The surface covered by this binder was a helical stretch of a phasin domain-containing protein from Acetobacter, where aromatic and methionine side chains lay among polar and charged ones. The binder was a miniprotein of 82 residues with three helices.

Target sequence: MGNLPEGMPARTFSPMLAGLPPAVQETAETMRRQAIWMRQSERMAFQRDDVKTAQMFGDHAEDAELKLREYLLPFVAARDAAPMTLPANVVLFPGVRS

Starting binder sequence: MDYAKLSPEVKKANKALGELMEKAFNLAEEGKLTKKRLKKIEKAALKSLKKMKKAAEKDNEKELEKIMKTMVKKVFKMIKSQ

Backbone model:
């Protein structure tokens, strides 16, 4: 996990997985990896001034990120509706206040 | 496509593809993969993503798996041939 590419989705995503069923975490991690490489492709294409390629990867990345969020939403909602234990959520949500 | 409903083989191929693309970016940043070669890999990836979208719209999981496995092999060859 340590040398993940920079990206807001990866940072926000890790805290959201805590406490979810293992199968859900596994699926979400696979979906996250897809979004990450698309964002890397977008970034590299921008560095080459290939704006069209960058926009195409950006569109794919946005779609993958949306699908991941839509997949996770009901599980996160269910977890958060049962707050008898919030293990490590304090650790995993560092001051997002900024 | 609802990734949660995909077969384990499709999910495995997708993971392998992600790992290969990350490797290609690392090699490119290290100067071990030319920008031209990376652009070819990305172009092949975009073509495959378009085909995957069409297969997913038709609910054709077997075609989706085939496209992903082919993409993995193609990207691997493009990295290795550099």
């Amino acid at each position: 996990m340590g040398n993940l590419p920079e990206g807001m989705p990866a940072r926000t995503f890790s805290p959201m997985l805590a406490g979810l069923p293992p199968a859900v975490q596994e699926t979400a991690e696979t979906m996250r990896r897809q979004a990450i490489w698309m964002r890397q492709s977008e970034r590299m294409a921008f560095q080459r001034d290939d704006v069209k390629t960058a926009q195409m990867f950006g569109d794919h990345a946005e779609d993958a990120e949306l699908k991941l969020r839509e997949y996770l939403l009901p599980f996160v909602a269910a977890r958060d509706a049962a707050p008898m234990t919030l293990p490590a959520n304090v650790v995993l949500f560092p001051g997002v206040r900024s | 496509m609802d990734y949660a409903k995909l077969s384990p083989e499709v999910k495995k191929a997708n993971k392998a593809l992600g790992e290969l693309m990350e490797k290609a970016f690392n090699l490119a940043e290290e100067g071990k993969l030319t920008k031209k070669r990376l652009k070819k890999i990305e172009k092949a990836a975009l073509k495959s993503l378009k085909k995957m979208k069409k297969a997913a719209e038709k609910d054709n999981e077997k075609e989706l798996e085939k496209i992903m496995k082919t993409m993995v092999k193609k990207v691997f060859k493009m990295i290795k041939s550099q």

Every complex described here was modeled, and every outcome was predicted from those models rather than measured.

At the outset, the binder's first helix ran along the target from Thr27 to Met44. Its second helix reached target Arg48, Phe57 and His60, and all three helices met target Trp37. Each design carried one mutation of the reference, meaning the best design so far, which was initially the starting sequence.

Leu49→Lys, in the binder's second helix, was predicted to be severely damaging. The leucine had rested against target Trp37, Met38 and His60, whereas the lysine variant could not be placed reliably on the target. The likely cause was the cost of bringing a charged amine into largely nonpolar surroundings. Leucine was retained.

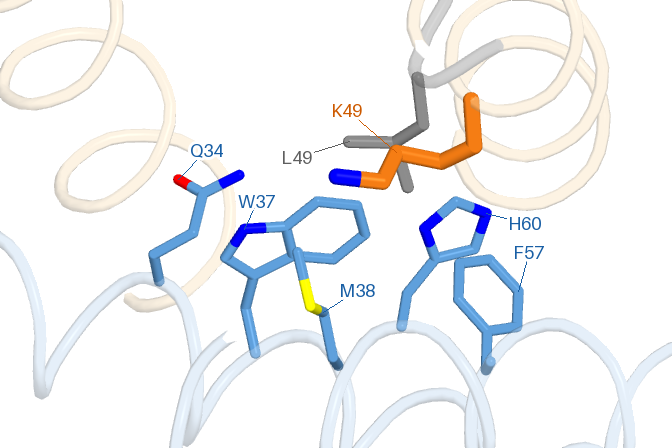
Binder Leu49→Lys, with the old side chain in gray, the new one in orange, and target residues including Trp37, Met38 and His60 in blue. In every panel, a dashed line is a polar contact in that particular model; the text follows the consensus of the predictions, so the two can differ.

With Leu17→Gly in the first helix, predicted binding was weaker, and the reference stood. Leucine had only grazed target Trp37, and glycine made no consistent contact; binder Lys15 also came close to the like charge of target Arg33. Glycine favors helices poorly, so a looser helix may have mattered as much as the lost contact.

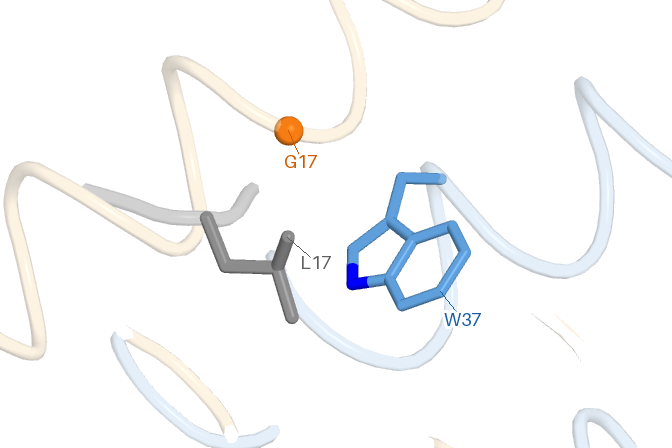
Binder Leu17→Gly beside target Trp37.

Gly18→Arg, at the next position, was expected to reduce affinity sharply and was discarded. Glycine had lain just within reach of target Arg33 and Trp37, and arginine gave no convincing complex. There was probably little room for a long side chain, particularly one bringing positive charge toward the target's own arginine.

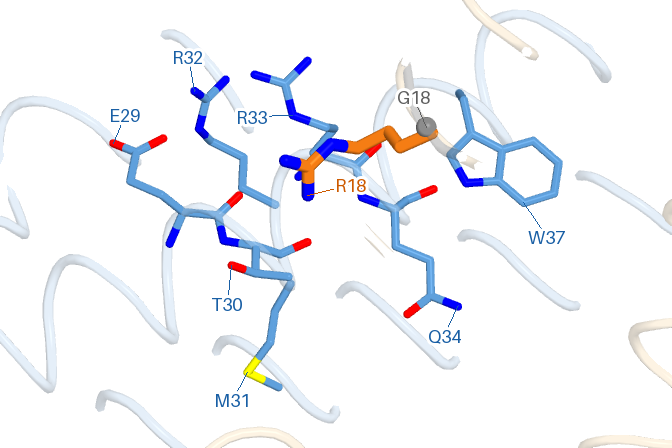
Binder Gly18→Arg, overlaid on the reference pose near target Thr30, Arg33, Gln34 and Trp37.

Glu29→Val, farther along the first helix, was predicted to be tolerated, with no clear gain. Glutamate had leaned on target Met44, while valine found no steady partner; elsewhere, binder Glu19 formed a salt bridge with target Arg33. The original contact was apparently either dispensable or compensated. The reference kept its glutamate.

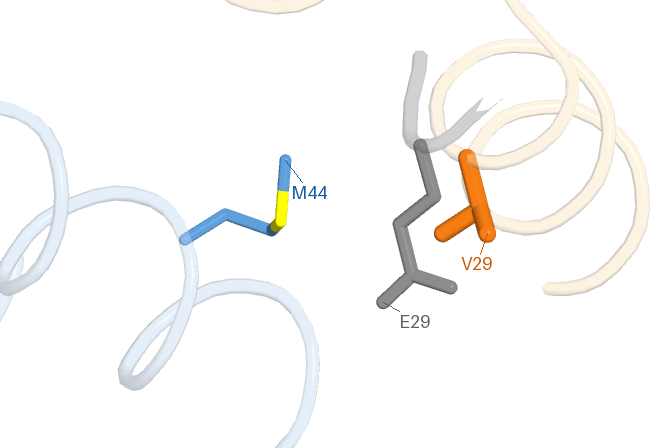
Binder Glu29→Val beside target Met44.

The design carrying Glu42→Asp in the second helix was predicted to bind more tightly and became the reference. Aspartate preserved the salt bridge to target Arg48 and the packing against Phe57, and added contact with Thr53. Shortening the side chain by one methylene may have allowed a closer local fit, although binder Ala4 and Leu38 lost their respective contacts with target Tyr71 and Met44.

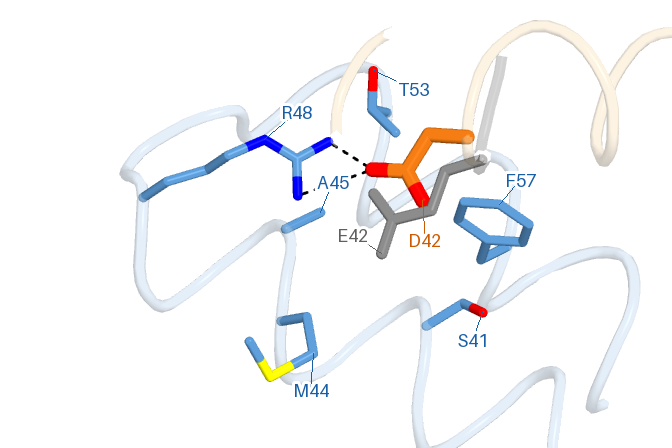
Binder Glu42→Asp among target Arg48, Thr53 and Phe57.

On that background, Lys11→Arg in the first helix was expected to enhance affinity, and it too was carried forward. Lysine had only brushed target Glu26 in the reference; arginine lay against it and hydrogen-bonded to target Thr30. The broad guanidinium group, with its several donors, plausibly suited this polar patch. Binder Lys15 and Ala28 also gained packing against target Arg33 and Met44, respectively, while binder Asn14 lost its packing against target Thr30.

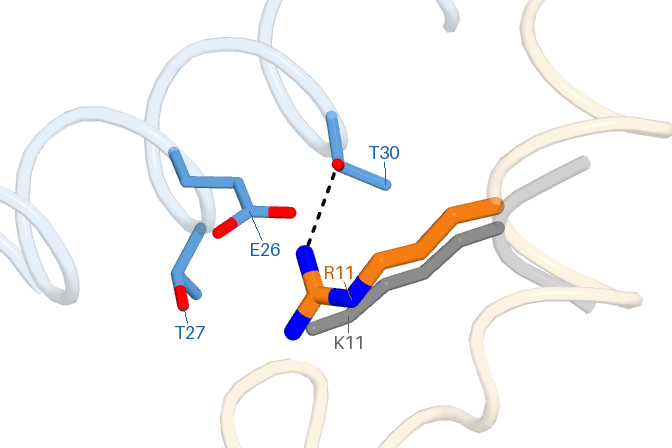
Binder Lys11→Arg near target Glu26, Thr27 and Thr30.

Leu46→Lys, in the second helix, was predicted to stabilize the complex and joined the reference. Leucine had covered target Met56 and Phe57. Lysine kept the methionine contact and hydrogen-bonded to target Thr53, which suggested a site suited to a hydrocarbon stem with a polar tip. More distant changes may have contributed: binder Arg11 formed a salt bridge with target Glu26, and binder Tyr3 and Leu38 met target Thr30 and Met44, although binder Ala45 parted from target Trp37.

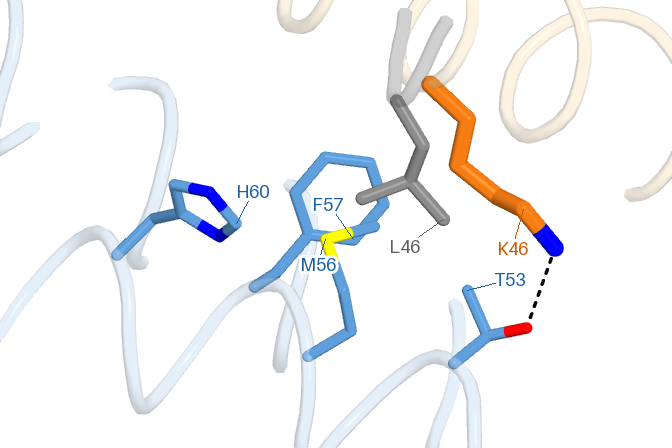
Binder Leu46→Lys with target Thr53, Met56, Phe57 and His60.

Asp42→Leu left predicted binding about the same, so aspartate stayed. Leucine gave up the salt bridge to target Arg48 and the contact with Phe57, settling instead against target Ser41, Met44, Ala45 and Arg48. Binder Lys39 also drew near that arginine's like charge. Broader packing seemed able to stand in for the ion pair at this position.

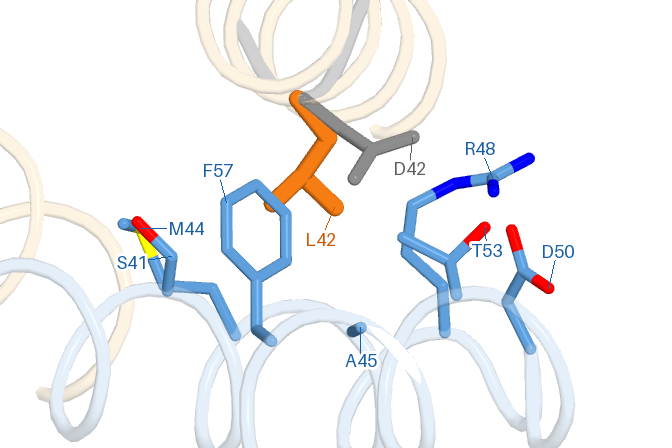
Binder Asp42→Leu among target Ser41, Met44, Ala45, Arg48 and Phe57.

The charge reversal Glu22→Arg, in the first helix, made predicted binding far weaker and was not kept. Glutamate had only a glancing contact with target Gln40, too little to explain why the variant lacked a reliable binding mode. In the starting complex, however, it had paired with target Arg33, so repulsion from that arginine was one possibility.

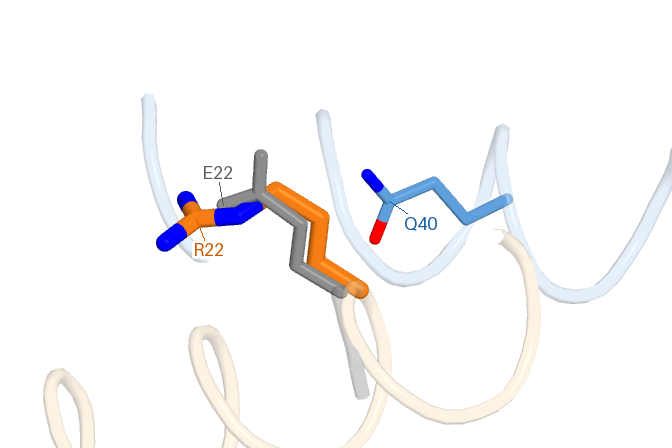
Binder Glu22→Arg, overlaid on the reference pose beside target Gln40.

Phe25→Tyr, a turn farther along, was predicted to destabilize the complex greatly. The phenyl ring had lain against target Gln40 and Arg43, and with tyrosine no well-defined complex emerged. Although these neighbors were polar, the added hydroxyl may have lacked room or a suitably placed hydrogen-bond partner. Phenylalanine remained.

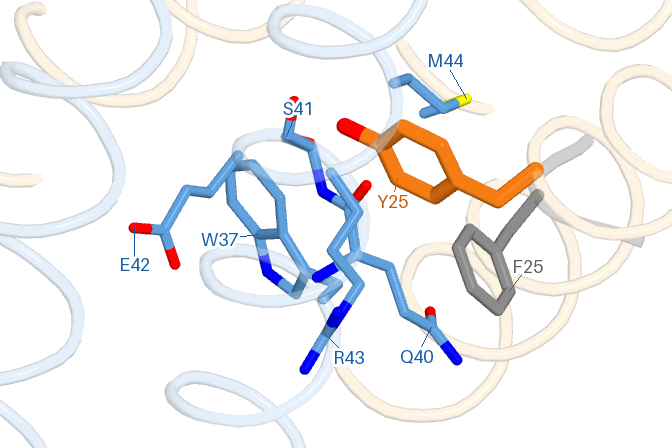
Binder Phe25→Tyr, overlaid on the reference pose near target Trp37, Gln40, Arg43 and Met44.

The design with Ile41→Phe in the second helix was predicted to bind much more weakly and was set aside. Isoleucine had skimmed target Met44, and phenylalanine made similarly faint contact with target Ser41 and Phe57. Binder Lys39 lost its packing against target Arg48, while binder Arg11 gained a hydrogen bond to target Thr27. These modest shifts did not explain so large an effect.

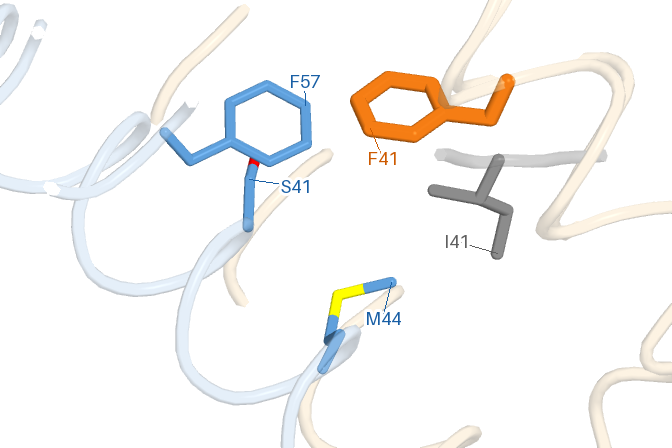
Binder Ile41→Phe with target Ser41, Met44 and Phe57.

Met21→Leu, in the first helix, was expected to reduce affinity greatly, leaving the reference unchanged. Methionine had pressed against target Trp37, but the leucine variant had no dependable placement. Both residues are hydrophobic, so shape was the likelier issue: a flexible, unbranched chain can follow an indole ring in ways that a branched one cannot.

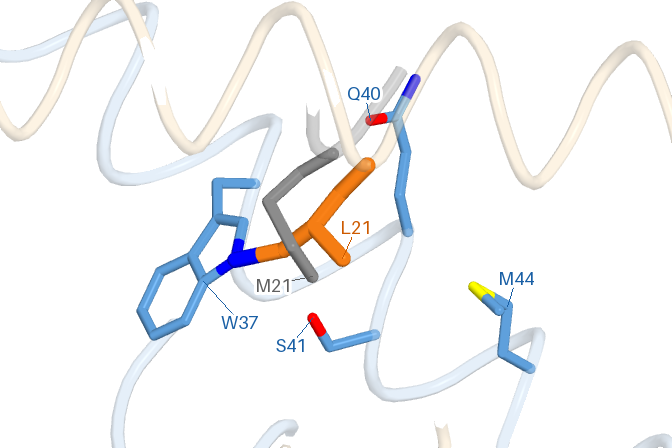
Binder Met21→Leu near target Trp37, Gln40, Ser41 and Met44.

In the third helix, Met68→Leu was predicted to be highly damaging and was dropped. A marginal contact with target Gln34 disappeared, and binder Met71 came away from target Trp37. At target Met44, binder Ala24 and Ile41 replaced Ala28 and Leu38, while binder Met21 gained contact with target Ser41. This spread of changes suggested that the methionine had helped set how the helices sat on the target.

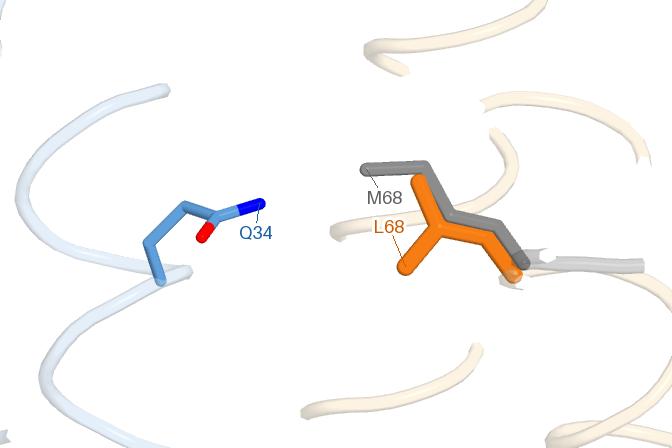
Binder Met68→Leu beside target Gln34.

For Met52→His in the second helix, predicted binding was much weaker. This methionine had also rested on target Trp37, and histidine yielded no credible bound arrangement. A rigid, polar imidazole was presumably a poor substitute for a pliable nonpolar chain next to the tryptophan. The reference kept methionine.

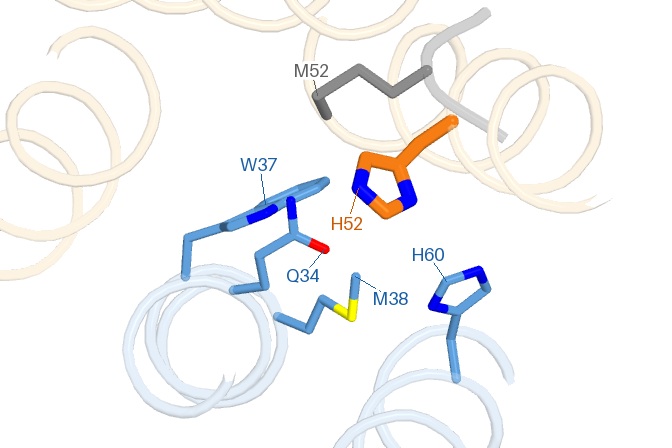
Binder Met52→His among target Gln34, Trp37, Met38 and His60.

Ala4→Leu, in the binder's amino-terminal loop, was predicted to destabilize the complex severely and was not adopted. Alanine had made only light contact with target Thr27 and Tyr71, yet with leucine the binder's position became uncertain. Crowding was conceivable, but the contacts offered no clear explanation.

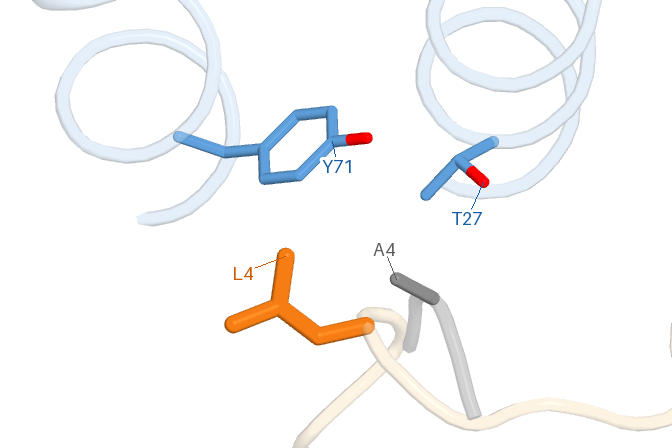
Binder Ala4→Leu near target Thr27 and Tyr71.

Ala28→Tyr, in the first helix, was expected to reduce affinity by a wide margin. The alanine methyl group had fitted against target Met44, whereas tyrosine produced no trustworthy model of the complex. A phenol ring probably exceeded the available space, and alanine was retained.

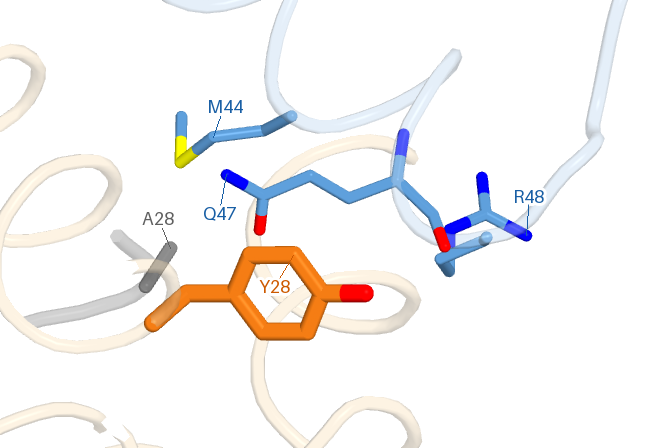
Binder Ala28→Tyr, overlaid on the reference pose near target Met44, Gln47 and Arg48.

With Ala45→Val in the second helix, the design was predicted to bind far more weakly, and the reference held. Alanine had sat against target Phe57; the valine variant found no definite position. Two extra methyl groups may have overfilled a close junction, and valine's lower helix propensity could have added to the cost.

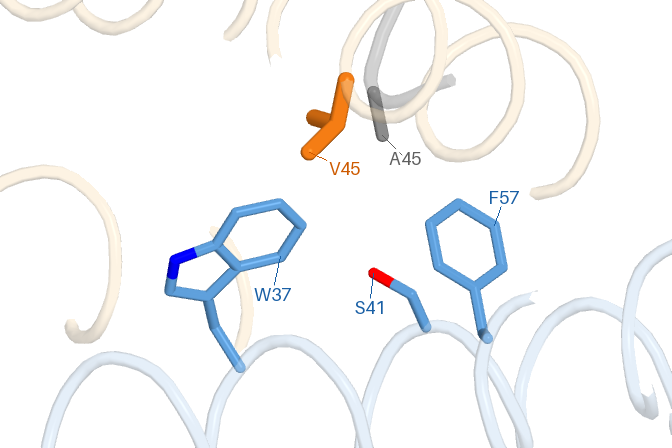
Binder Ala45→Val, overlaid on the reference pose near target Trp37, Ser41 and Phe57.

Arg11→Leu was predicted to be very damaging, so arginine stayed. It had both lain against target Glu26 and formed a salt bridge with it, and the leucine variant could not be positioned with confidence. Taken with arginine's earlier advantage over lysine, this suggested that the site favored reach, positive charge and multiple hydrogen-bond donors.

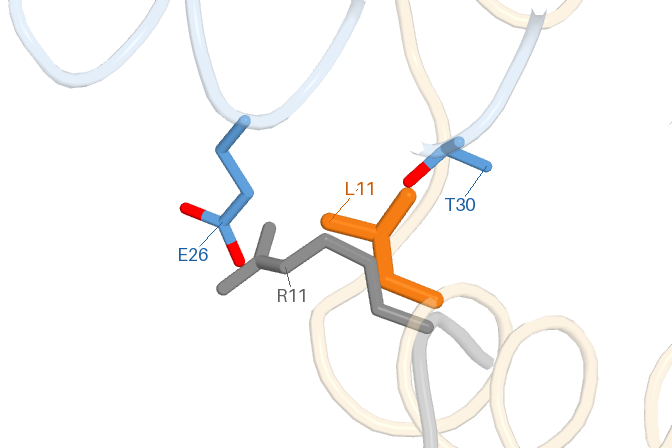
Binder Arg11→Leu beside target Glu26 and Thr30.

The best design overall combined Glu42→Asp, Lys11→Arg and Leu46→Lys, and it was predicted to bind far more tightly than the starting binder, with a confidently modeled interface.

Final binder sequence: MDYAKLSPEVRKANKALGELMEKAFNLAEEGKLTKKRLKKIDKAAKKSLKKMKKAAEKDNEKELEKIMKTMVKKVFKMIKSQ

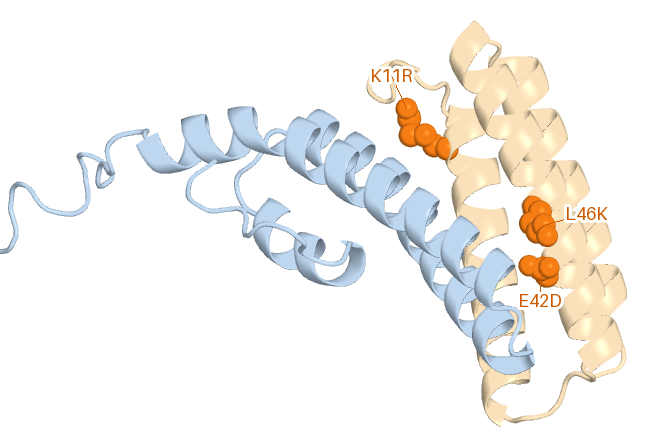
The whole final complex, with the target in pale blue, the binder in pale orange, and the side chains that differ from the start as orange spheres.

The predictions favored a closely fitted nonpolar surround for target Trp37, supplied by binder Leu17, Met21, Leu49, Met52 and Met71, the last of which was never varied. Beside it, they favored phenylalanine over tyrosine at binder position 25, against target Gln40 and Arg43, and small side chains at binder positions 28 and 45, facing target Met44 and Phe57.

The predicted gains came from polar side chains around this core: binder Arg11 at target Glu26, and binder Lys46 at target Thr53 and Met56. At binder position 42, near target Arg48, aspartate was preferred to glutamate, but the similarly sized leucine served about as well, so fit may have counted for more than charge.

The changes to avoid, according to the predictions, were polar groups or altered shapes against target Trp37, added bulk at binder positions 4, 18, 28, 41 and 45, arginine at position 22 and leucine at position 11. Sparse contact did not make a position safe to mutate: the models favored keeping binder Gly18, Glu22, Ile41 and Met68, although each scarcely met the target in its reference.